Side-chain substitutions in a nanobody directed at a CBS domain

The target is a CBS domain-containing protein from Rhodospirillales, of which the sequence used here may represent a single domain. Its binding site combines strand residues, a helix face and several acidic loops.

Target sequence: MLISGVLAYKGHKIYEISPGASLREAASLLLEKNIGAVICSDGSGGIVGILSERDIARAFARMGTDMIALSVADAMSRDVVACAADDHVEEILEIMTETRCRHIPVVKDGEVLGLVSIGDLVKASKRST

Starting nanobody (VHH) sequence: QVQLQESGGGLVQAGESLRLSCAASGGTSSINTMGWFRQAPGKEREFVASIDRRGTTFYAMDFVKGRFTISRDNSKNTLYLQMNSLKPEDTAVYYCAATSRRYLAIKESKYDYWGQGTQVTVSS

Predicted structure:
Amino acid sequence: MLISGVLAYKGHKIYEISPGASLREAASLLLEKNIGAVICSDGSGGIVGILSERDIARAFARMGTDMIALSVADAMSRDVVACAADDHVEEILEIMTETRCRHIPVVKDGEVLGLVSIGDLVKASKRST
Amino acid sequence: QVQLQESGGGLVQAGESLRLSCAASGGTSSINTMGWFRQAPGKEREFVASIDRRGTTFYAMDFVKGRFTISRDNSKNTLYLQMNSLKPEDTAVYYCAATSRRYLAIKESKYDYWGQGTQVTVSS
């Protein structure tokens, strides 16, 4: 199965947030859109990070109530790895394990097409067996 | 041992174009992903673009995507960066990087091999 098939199944919507936004704004976006992660874009439109629910939980675990003062930039993962739409799900699962990335942007022709999670790929892998 | 050598840098006027090249040698059959990074004076090195062996590209910033084009010639083991409509803020040392890993990464620690850099200076 190709990553393009996963995007066709889950949908192609991309949600972004500024690195300067608060973690509360990020958490509200994740809740409103019913998603586990967002792409972090600076004012120039480039990808500078990925912020996940897991990142927010880690910020709270580390800092308690002091996390209220943190921005997206303070909590986001800057270790972004991207994949192609024509990559195989099994190969990307291996890459996710190797890099410890749970969310990977999908690119084609220089454009970001979507964001896939390890859960999305595990679900797609089970359908193929 | 993979070695990377950049060329094509120089001094240009704002609005002009430059094409950077990066020749790879030594064990190049193991290279999968190549990329460009840049470092402006007093700033941290930042990701510009990457391209895998199949030609899949990933750009850090939309405005660089509109003016910069990454490409590679696998038969010559050469990476290119076409830079159009150059601005003074594009002034930096540009570095070629490569990895055997089959992914497009923005973090410099994911790249195993580095060139020495080529200076690009854009005057107003």
């Amino acid at each position: 199965m190709l990553i393009s098939g996963v995007l066709a199944y889950k949908g192609h919507k991309i949600y972004e947030i500024s690195p300067g936004a608060s973690l509360r704004e990020a958490a509200s976006l994740l809740l409103e859109k019913n998603i586990g992660a967002v792409i972090c874009s600076d004012g120039s439109g480039g990808i500078v990070g990925i912020l996940s629910e897991r990142d927010i939980a880690r910020a709270f675990a580390r800092m308690g109530t002091d996390m209220i003062a943190l921005s997206v930039a303070d909590a986001m993962s800057r270790d972004v790895v991207a994949c192609a739409a024509d990559d195989h799900v099994e190969e990307i699962l291996e890459i996710m394990t190797e890099t410890r990335c749970r969310h990977i942007p999908v690119v084609k022709d220089g454009e970001v097409l979507g964001l896939v999670s390890i859960g999305d790929l595990v679900k797609a892998s089970k359908r193929s067996t | 041992q993979v070695q990377l050598q950049e060329s094509g840098g120089g001094l240009v006027q704002a609005g002009e174009s430059l094409r950077l090249s990066c020749a790879a040698s030594g064990g190049t059959s193991s290279i999968n992903t190549m990329g460009w990074f840049r470092q402006a004076p007093g700033k941290e090195r930042e990701f510009v673009a990457s391209i895998d062996r199949r030609g899949t590209t990933f750009y850090a910033m939309d405005f660089v995507k509109g003016r910069f084009t990454i490409s590679r010639d696998n038969s010559k083991n050469t990476l290119y960066l076409q830079m159009n409509s150059l601005k003074p803020e594009d002034t930096a040392v540009y570095y070629c990087a490569a990895t055997s890993r089959r992914y497009l990464a923005i973090k410099e620690s994911k790249y195993d091999y580095w060139g020495q850099g080529t200076q690009v200076t854009v005057s107003s």

Residues are numbered sequentially along each chain, not by an antibody scheme. All structures and effects on binding described here are computational predictions, not measurements.

In the starting model, the binder's CDR2 lies against target residues I47, A82, A84 and V107 and reaches the acidic pair D86 and D87. CDR3 runs along target residues D79 to A82 and meets the helix bearing E91, I95, E98 and T99, while the framework touches the loop around target S44. Each variant is compared with the parent sequence, meaning the best design at that point. Substitutions always refer to the binder.

1. With F58→L in CDR2, predicted binding to the target rises. The phenylalanine rests against target I47, A82 and V107, whereas the leucine keeps only I47. A loss of contacts does not explain the gain, although a smaller hydrophobic side chain may sit more comfortably on this patch. L58 is carried forward.

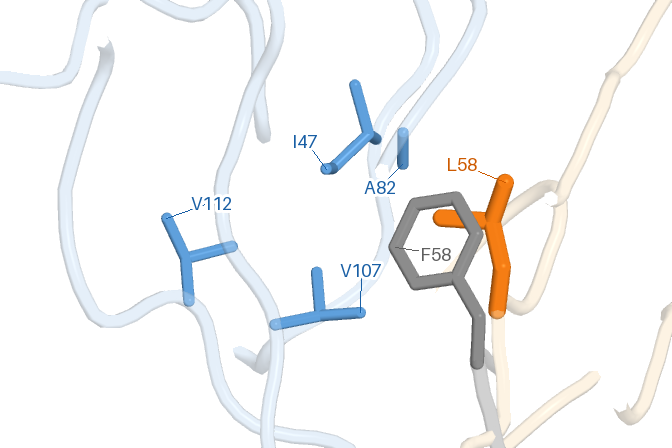
F58→L beside target I47, A82, V107 and V112, with the old side chain in gray, the new one in orange and target residues in blue. In every panel, a dashed line is a polar contact in that particular model; the text goes by what most predictions agree on, which may be fewer bonds.

2. On substituting R54→S in CDR2, modelled binding goes down sharply. The arginine forms salt bridges with target D86 and D87, but the short, neutral serine makes no lasting contact. Binder R101 also stops packing against target E98. The acidic pair appears to need a long, positively charged partner, and the parent keeps R54.

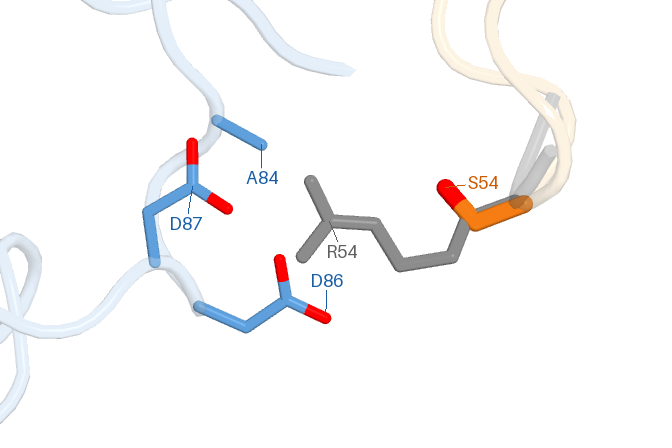
R54→S with target A84, D86 and D87.

3. The L104→W variant, altered in CDR3, is expected to engage the target far more weakly. The leucine packs against target A82 and shares a backbone hydrogen bond with it. Tryptophan touches A82 and C83 but loses that bond, and packing of binder R101 on target E98 and binder K110 on target T99 also disappears. The bulky indole probably displaces the loop, and L104 is retained.

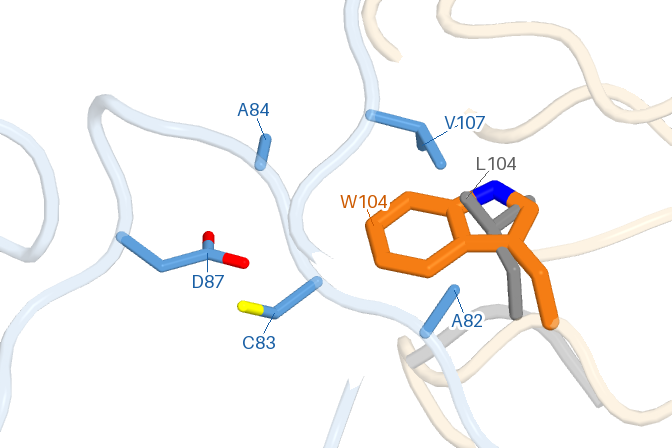
L104→W with target A82, C83, A84, D87 and V107.

4. Next to the parent sequence, the variant combining R54→F, Y59→D and I106→V is predicted to bind far worse. No reliable bound arrangement emerges, so only the earlier contacts are known. R54 pairs with target D86 and D87, Y59 in CDR2 bonds backbone to backbone with target I47, and I106 in CDR3 both packs against and hydrogen-bonds to target V80. Losing the arginine could suffice, given variant 2, but the effects cannot be separated.

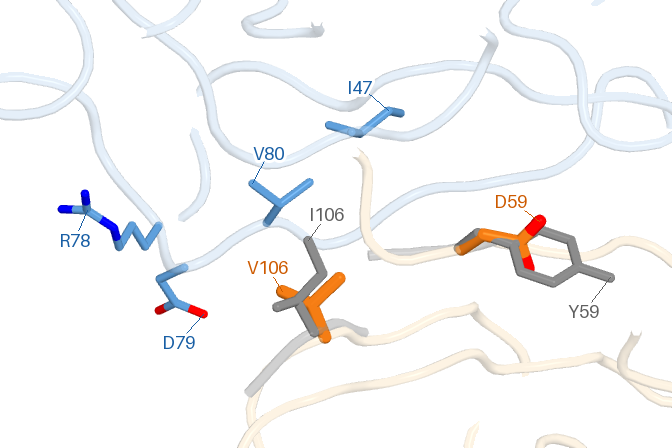
I106→V and Y59→D, overlaid on the parent's pose, with target I47, R78, D79 and V80.

5. The binder bearing R54→D, L104→G and I106→R greatly underperforms the parent in the prediction. Its placement on the target is uncertain. Aspartate would bring a negative charge toward target D86 and D87, glycine removes the side chain lying on target A82, and arginine puts a charge where isoleucine meets target V80. Each is plausibly harmful, and none is adopted.

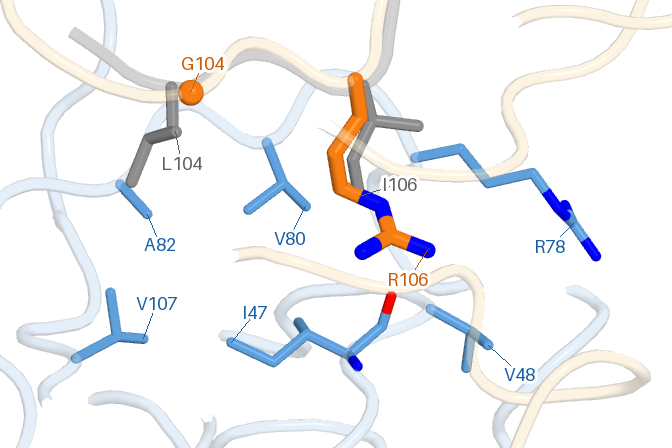
I106→R and L104→G, overlaid on the parent's pose, with target I47, V48, R78, V80, A82 and V107.

6. With T56→S in CDR2, computed binding drops. Threonine packs against target A84 and V107, while serine only grazes A84. Binder R54 gains a hydrogen bond to the backbone of target D86, but this does not make up the difference. Since serine keeps the hydroxyl, the threonine methyl group is probably what suits this nonpolar spot, and T56 stays.

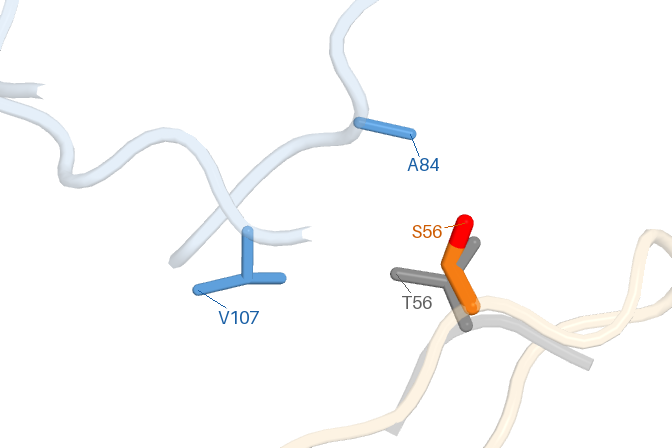
T56→S with target A84 and V107.

7. On substituting R54→Y, predicted binding falls steeply. The model finds no dependable pose. Tyrosine is large and can donate a hydrogen bond, yet it cannot form the salt bridges with target D86 and D87. Together with the serine result, this suggests that the arginine's charge matters more than its bulk, and the parent is unchanged.

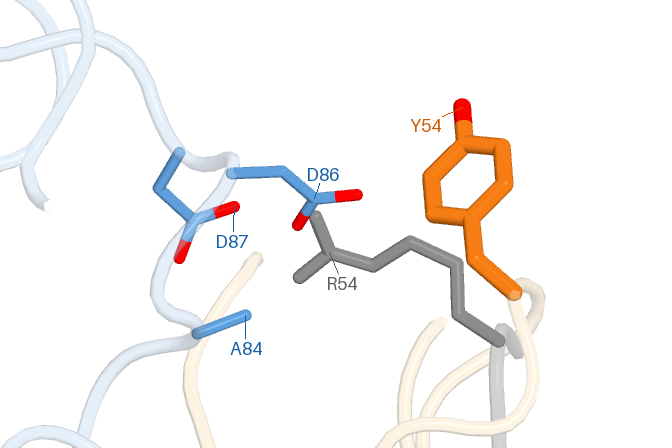
R54→Y with target A84, D86 and D87.

8. The L104→G variant's engagement with the target is expected to fade greatly. No well-defined complex is obtained. Glycine could in principle keep the backbone hydrogen bond to target A82, but it offers no side-chain packing and makes the loop more flexible. With tryptophan also disfavored, the position seems to need a side chain of intermediate size, and leucine remains.

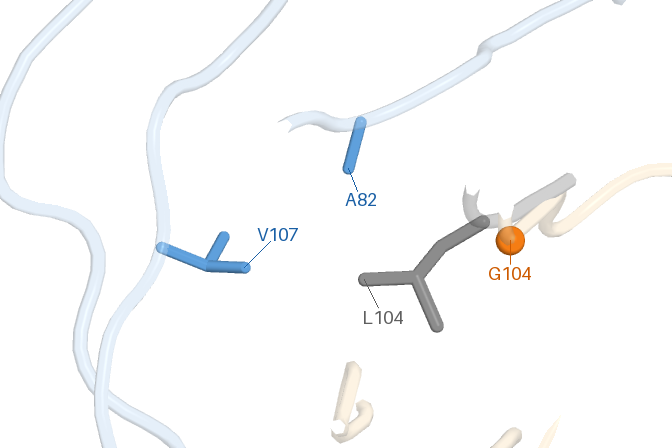
L104→G with target A82 and V107.

9. Compared with the parent sequence, the variant carrying R54→D, R102→Y and K110→F binds far worse in the model. It cannot be placed with confidence. All three substitutions remove a positive charge from a salt bridge: R54 with target D86 and D87 and, in CDR3, R102 with target E91 and K110 with target D79. Poorer charge complementarity is the likely cause, though the share of each is unknown. None is kept.

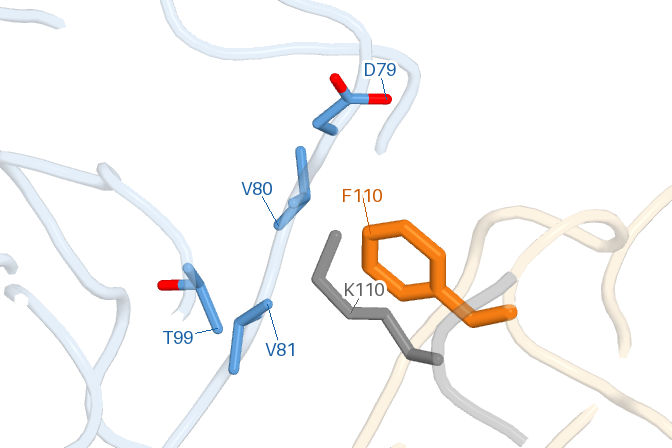
K110→F with target D79, V80, V81 and T99.

10. The binder bearing I106→M is predicted to outperform the parent. Methionine preserves the isoleucine's packing and backbone hydrogen bond with target V80 and extends to target I47 and V48. Binder L58 also gains contact with target A82. A longer, unbranched side chain apparently reaches hydrophobic surface that isoleucine leaves uncovered. M106 joins L58 in the parent sequence.

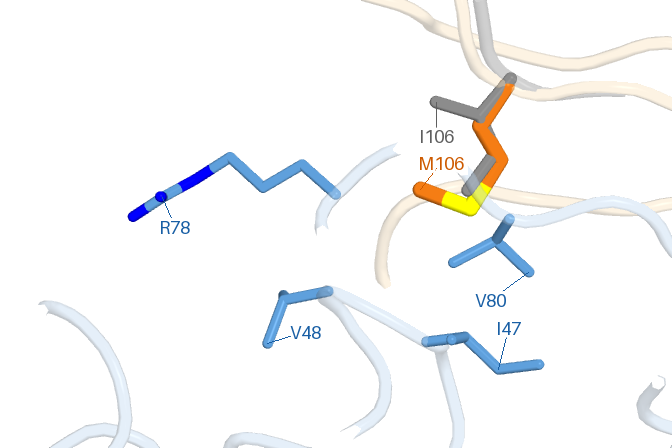
I106→M with target I47, V48, R78 and V80.

11. With R54→Y, R101→K and Y103→W together, modelled binding drops a long way. The bound geometry is unresolved. In the parent's CDR3, R101 packs against target E98 and forms a salt bridge with it, while Y103 covers target V81, I95 and T99. Because R54→Y alone is very damaging in variant 7, little can be learned about the two more conservative substitutions. All three are set aside.

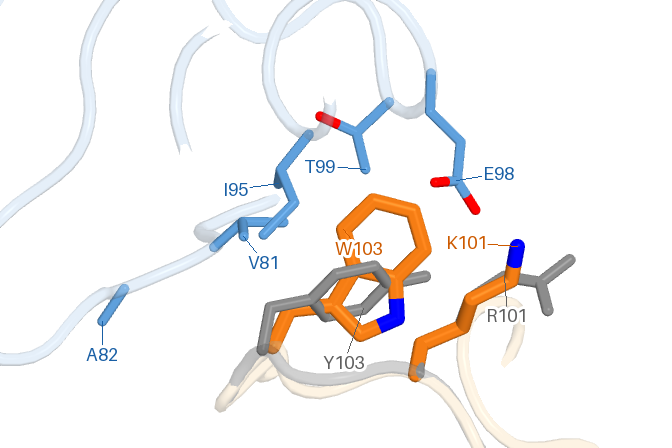
Y103→W and R101→K, overlaid on the parent's pose, with target V81, A82, I95, E98 and T99.

12. On combining D52→N and T57→P in CDR2 with K110→R in CDR3, predicted binding goes up. D52 has no stable contact, and the asparagine just brushes target A84. Proline packs against target D109, where threonine only skims target V107 and G110. Arginine keeps the lysine's salt bridge with target D79 and packing on target T99, and adds a hydrogen bond to the T99 backbone. Binder R54 and T56 also gain packing on target D86 and V107, respectively. Removing a negative charge near an acidic surface, stiffening CDR2 and adding a hydrogen bond could each help, but none is tested alone. All three are carried forward.

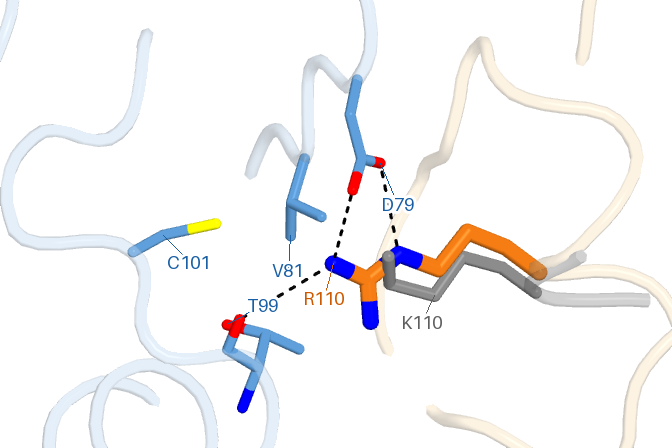
K110→R with target D79, V81, T99 and C101.

13. The Y103→I variant is expected to engage the target less strongly. Isoleucine still packs against target V81 and I95 but no longer reaches T99. The longer aromatic side chain seems better able to span the distance from strand to helix, so the parent retains Y103.

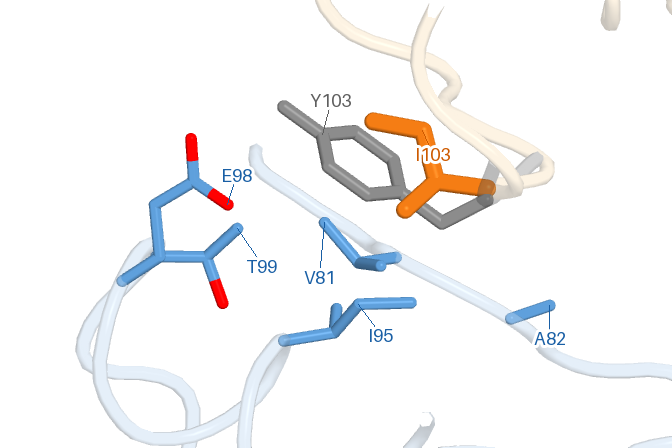
Y103→I with target V81, A82, I95, E98 and T99.

14. Next to the parent sequence, the variant with L58→G, R101→N and L104→M is computed to bind far worse. Glycine gives up packing on target I47 and A82 and only grazes target G110, and asparagine loses all contact with target E98. Methionine keeps both interactions with A82 and adds target C83. Elsewhere, binder R54 and T56 lose packing, while binder Y59 gains target V107 and binder D62 gains target G45 and G46, suggesting a shifted pose. Positions 58 and 101 are the likelier causes, though the methionine cannot be judged separately. The variant is discarded.

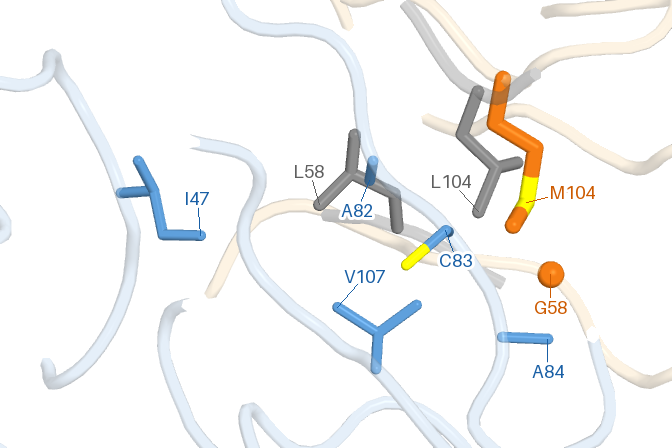
L104→M and L58→G with target I47, A82, C83, A84 and V107.

15. The binder bearing M106→F falls far short of the parent in the prediction. Phenylalanine keeps the packing on target I47 and V80 and the backbone bond to V80, but loses V48. Binder R54 gains a hydrogen bond to the target D86 backbone. These modest changes hardly explain so large a decline, especially as isoleucine also misses V48. A rigid ring may fit poorly where methionine can bend, and M106 stays.

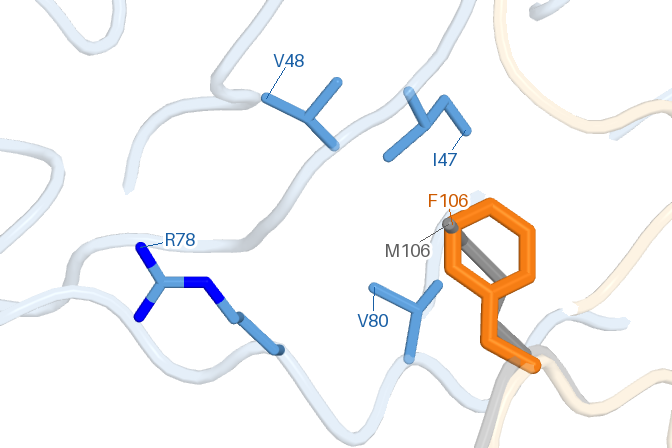
M106→F with target I47, V48, R78 and V80.

16. With R110→F, predicted binding drops sharply. Phenylalanine packs against target V81 but forfeits the salt bridge with target D79 and both interactions with target T99. Binder K107 takes up a salt bridge with D79, and binder M61 loses contact with target S41. Neither the new packing nor the replacement bridge appears to compensate for a long, basic side chain here, so R110 is kept.

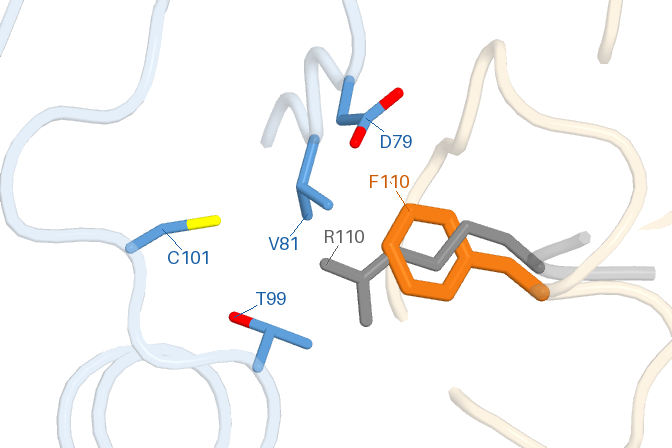
R110→F with target D79, V81, T99 and C101.

17. On substituting L58→G alone, modelled binding goes down markedly. Leucine rests on target I47 and A82, whereas glycine holds no persistent contact. Binder R54, T56 and M61 also lose packing on target D86, V107 and S41, respectively, as though the surrounding interface loosens. This substitution could by itself account for the decline in variant 14. Although leucine is favored over phenylalanine, some hydrophobic bulk seems necessary, and L58 remains.

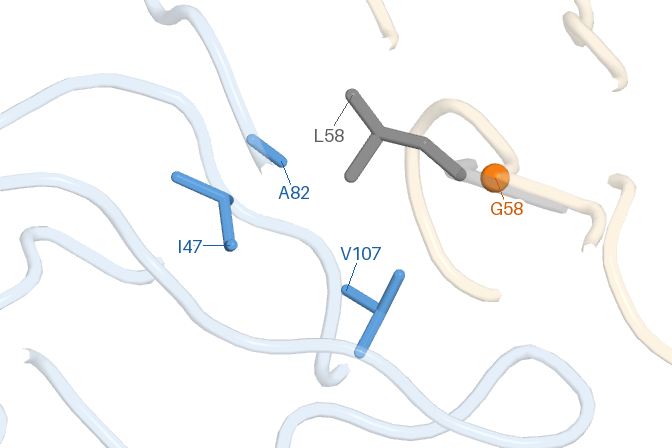
L58→G with target I47, A82 and V107.

The best design overall is variant 12, which carries D52→N, T57→P, F58→L, I106→M and K110→R. It is predicted to bind far better than the starting nanobody, and its interface is modelled with confidence.

Final sequence: QVQLQESGGGLVQAGESLRLSCAASGGTSSINTMGWFRQAPGKEREFVASINRRGTPLYAMDFVKGRFTISRDNSKNTLYLQMNSLKPEDTAVYYCAATSRRYLAMKESRYDYWGQGTQVTVSS

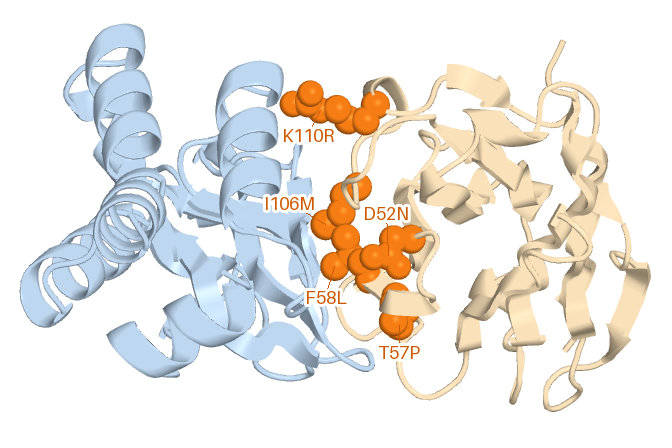
The final complex, with the target in pale blue, the binder in pale orange and side chains that differ from the start as orange spheres.

The predictions favor a binder that surrounds well-fitted hydrophobic contacts with positive charge. The clearest charged requirements are arginine at binder position 54, facing target D86 and D87, and a basic residue at 110, facing target D79 and T99. Binder R101 and R102 pair with target E98 and E91, although neither is tested alone. The advantage of R110 over lysine, like that of N52 and P57, is supported only as part of a group.

Among the packing positions, the predictions favor leucine at 58 against target I47 and A82, leucine at 104 against A82, and flexible methionine at 106 against I47, V48 and V80. They also favor threonine at 56 against target A84 and V107, and tyrosine at 103 across V81, I95 and T99. Backbone hydrogen bonds to target I47, V80 and A82 appear worth preserving. The changes to avoid, according to the model, are loss of positive charge at 54 or 110, glycine at 58 or 104, smaller side chains at 56 or 103, and large aromatic rings at 104 or 106.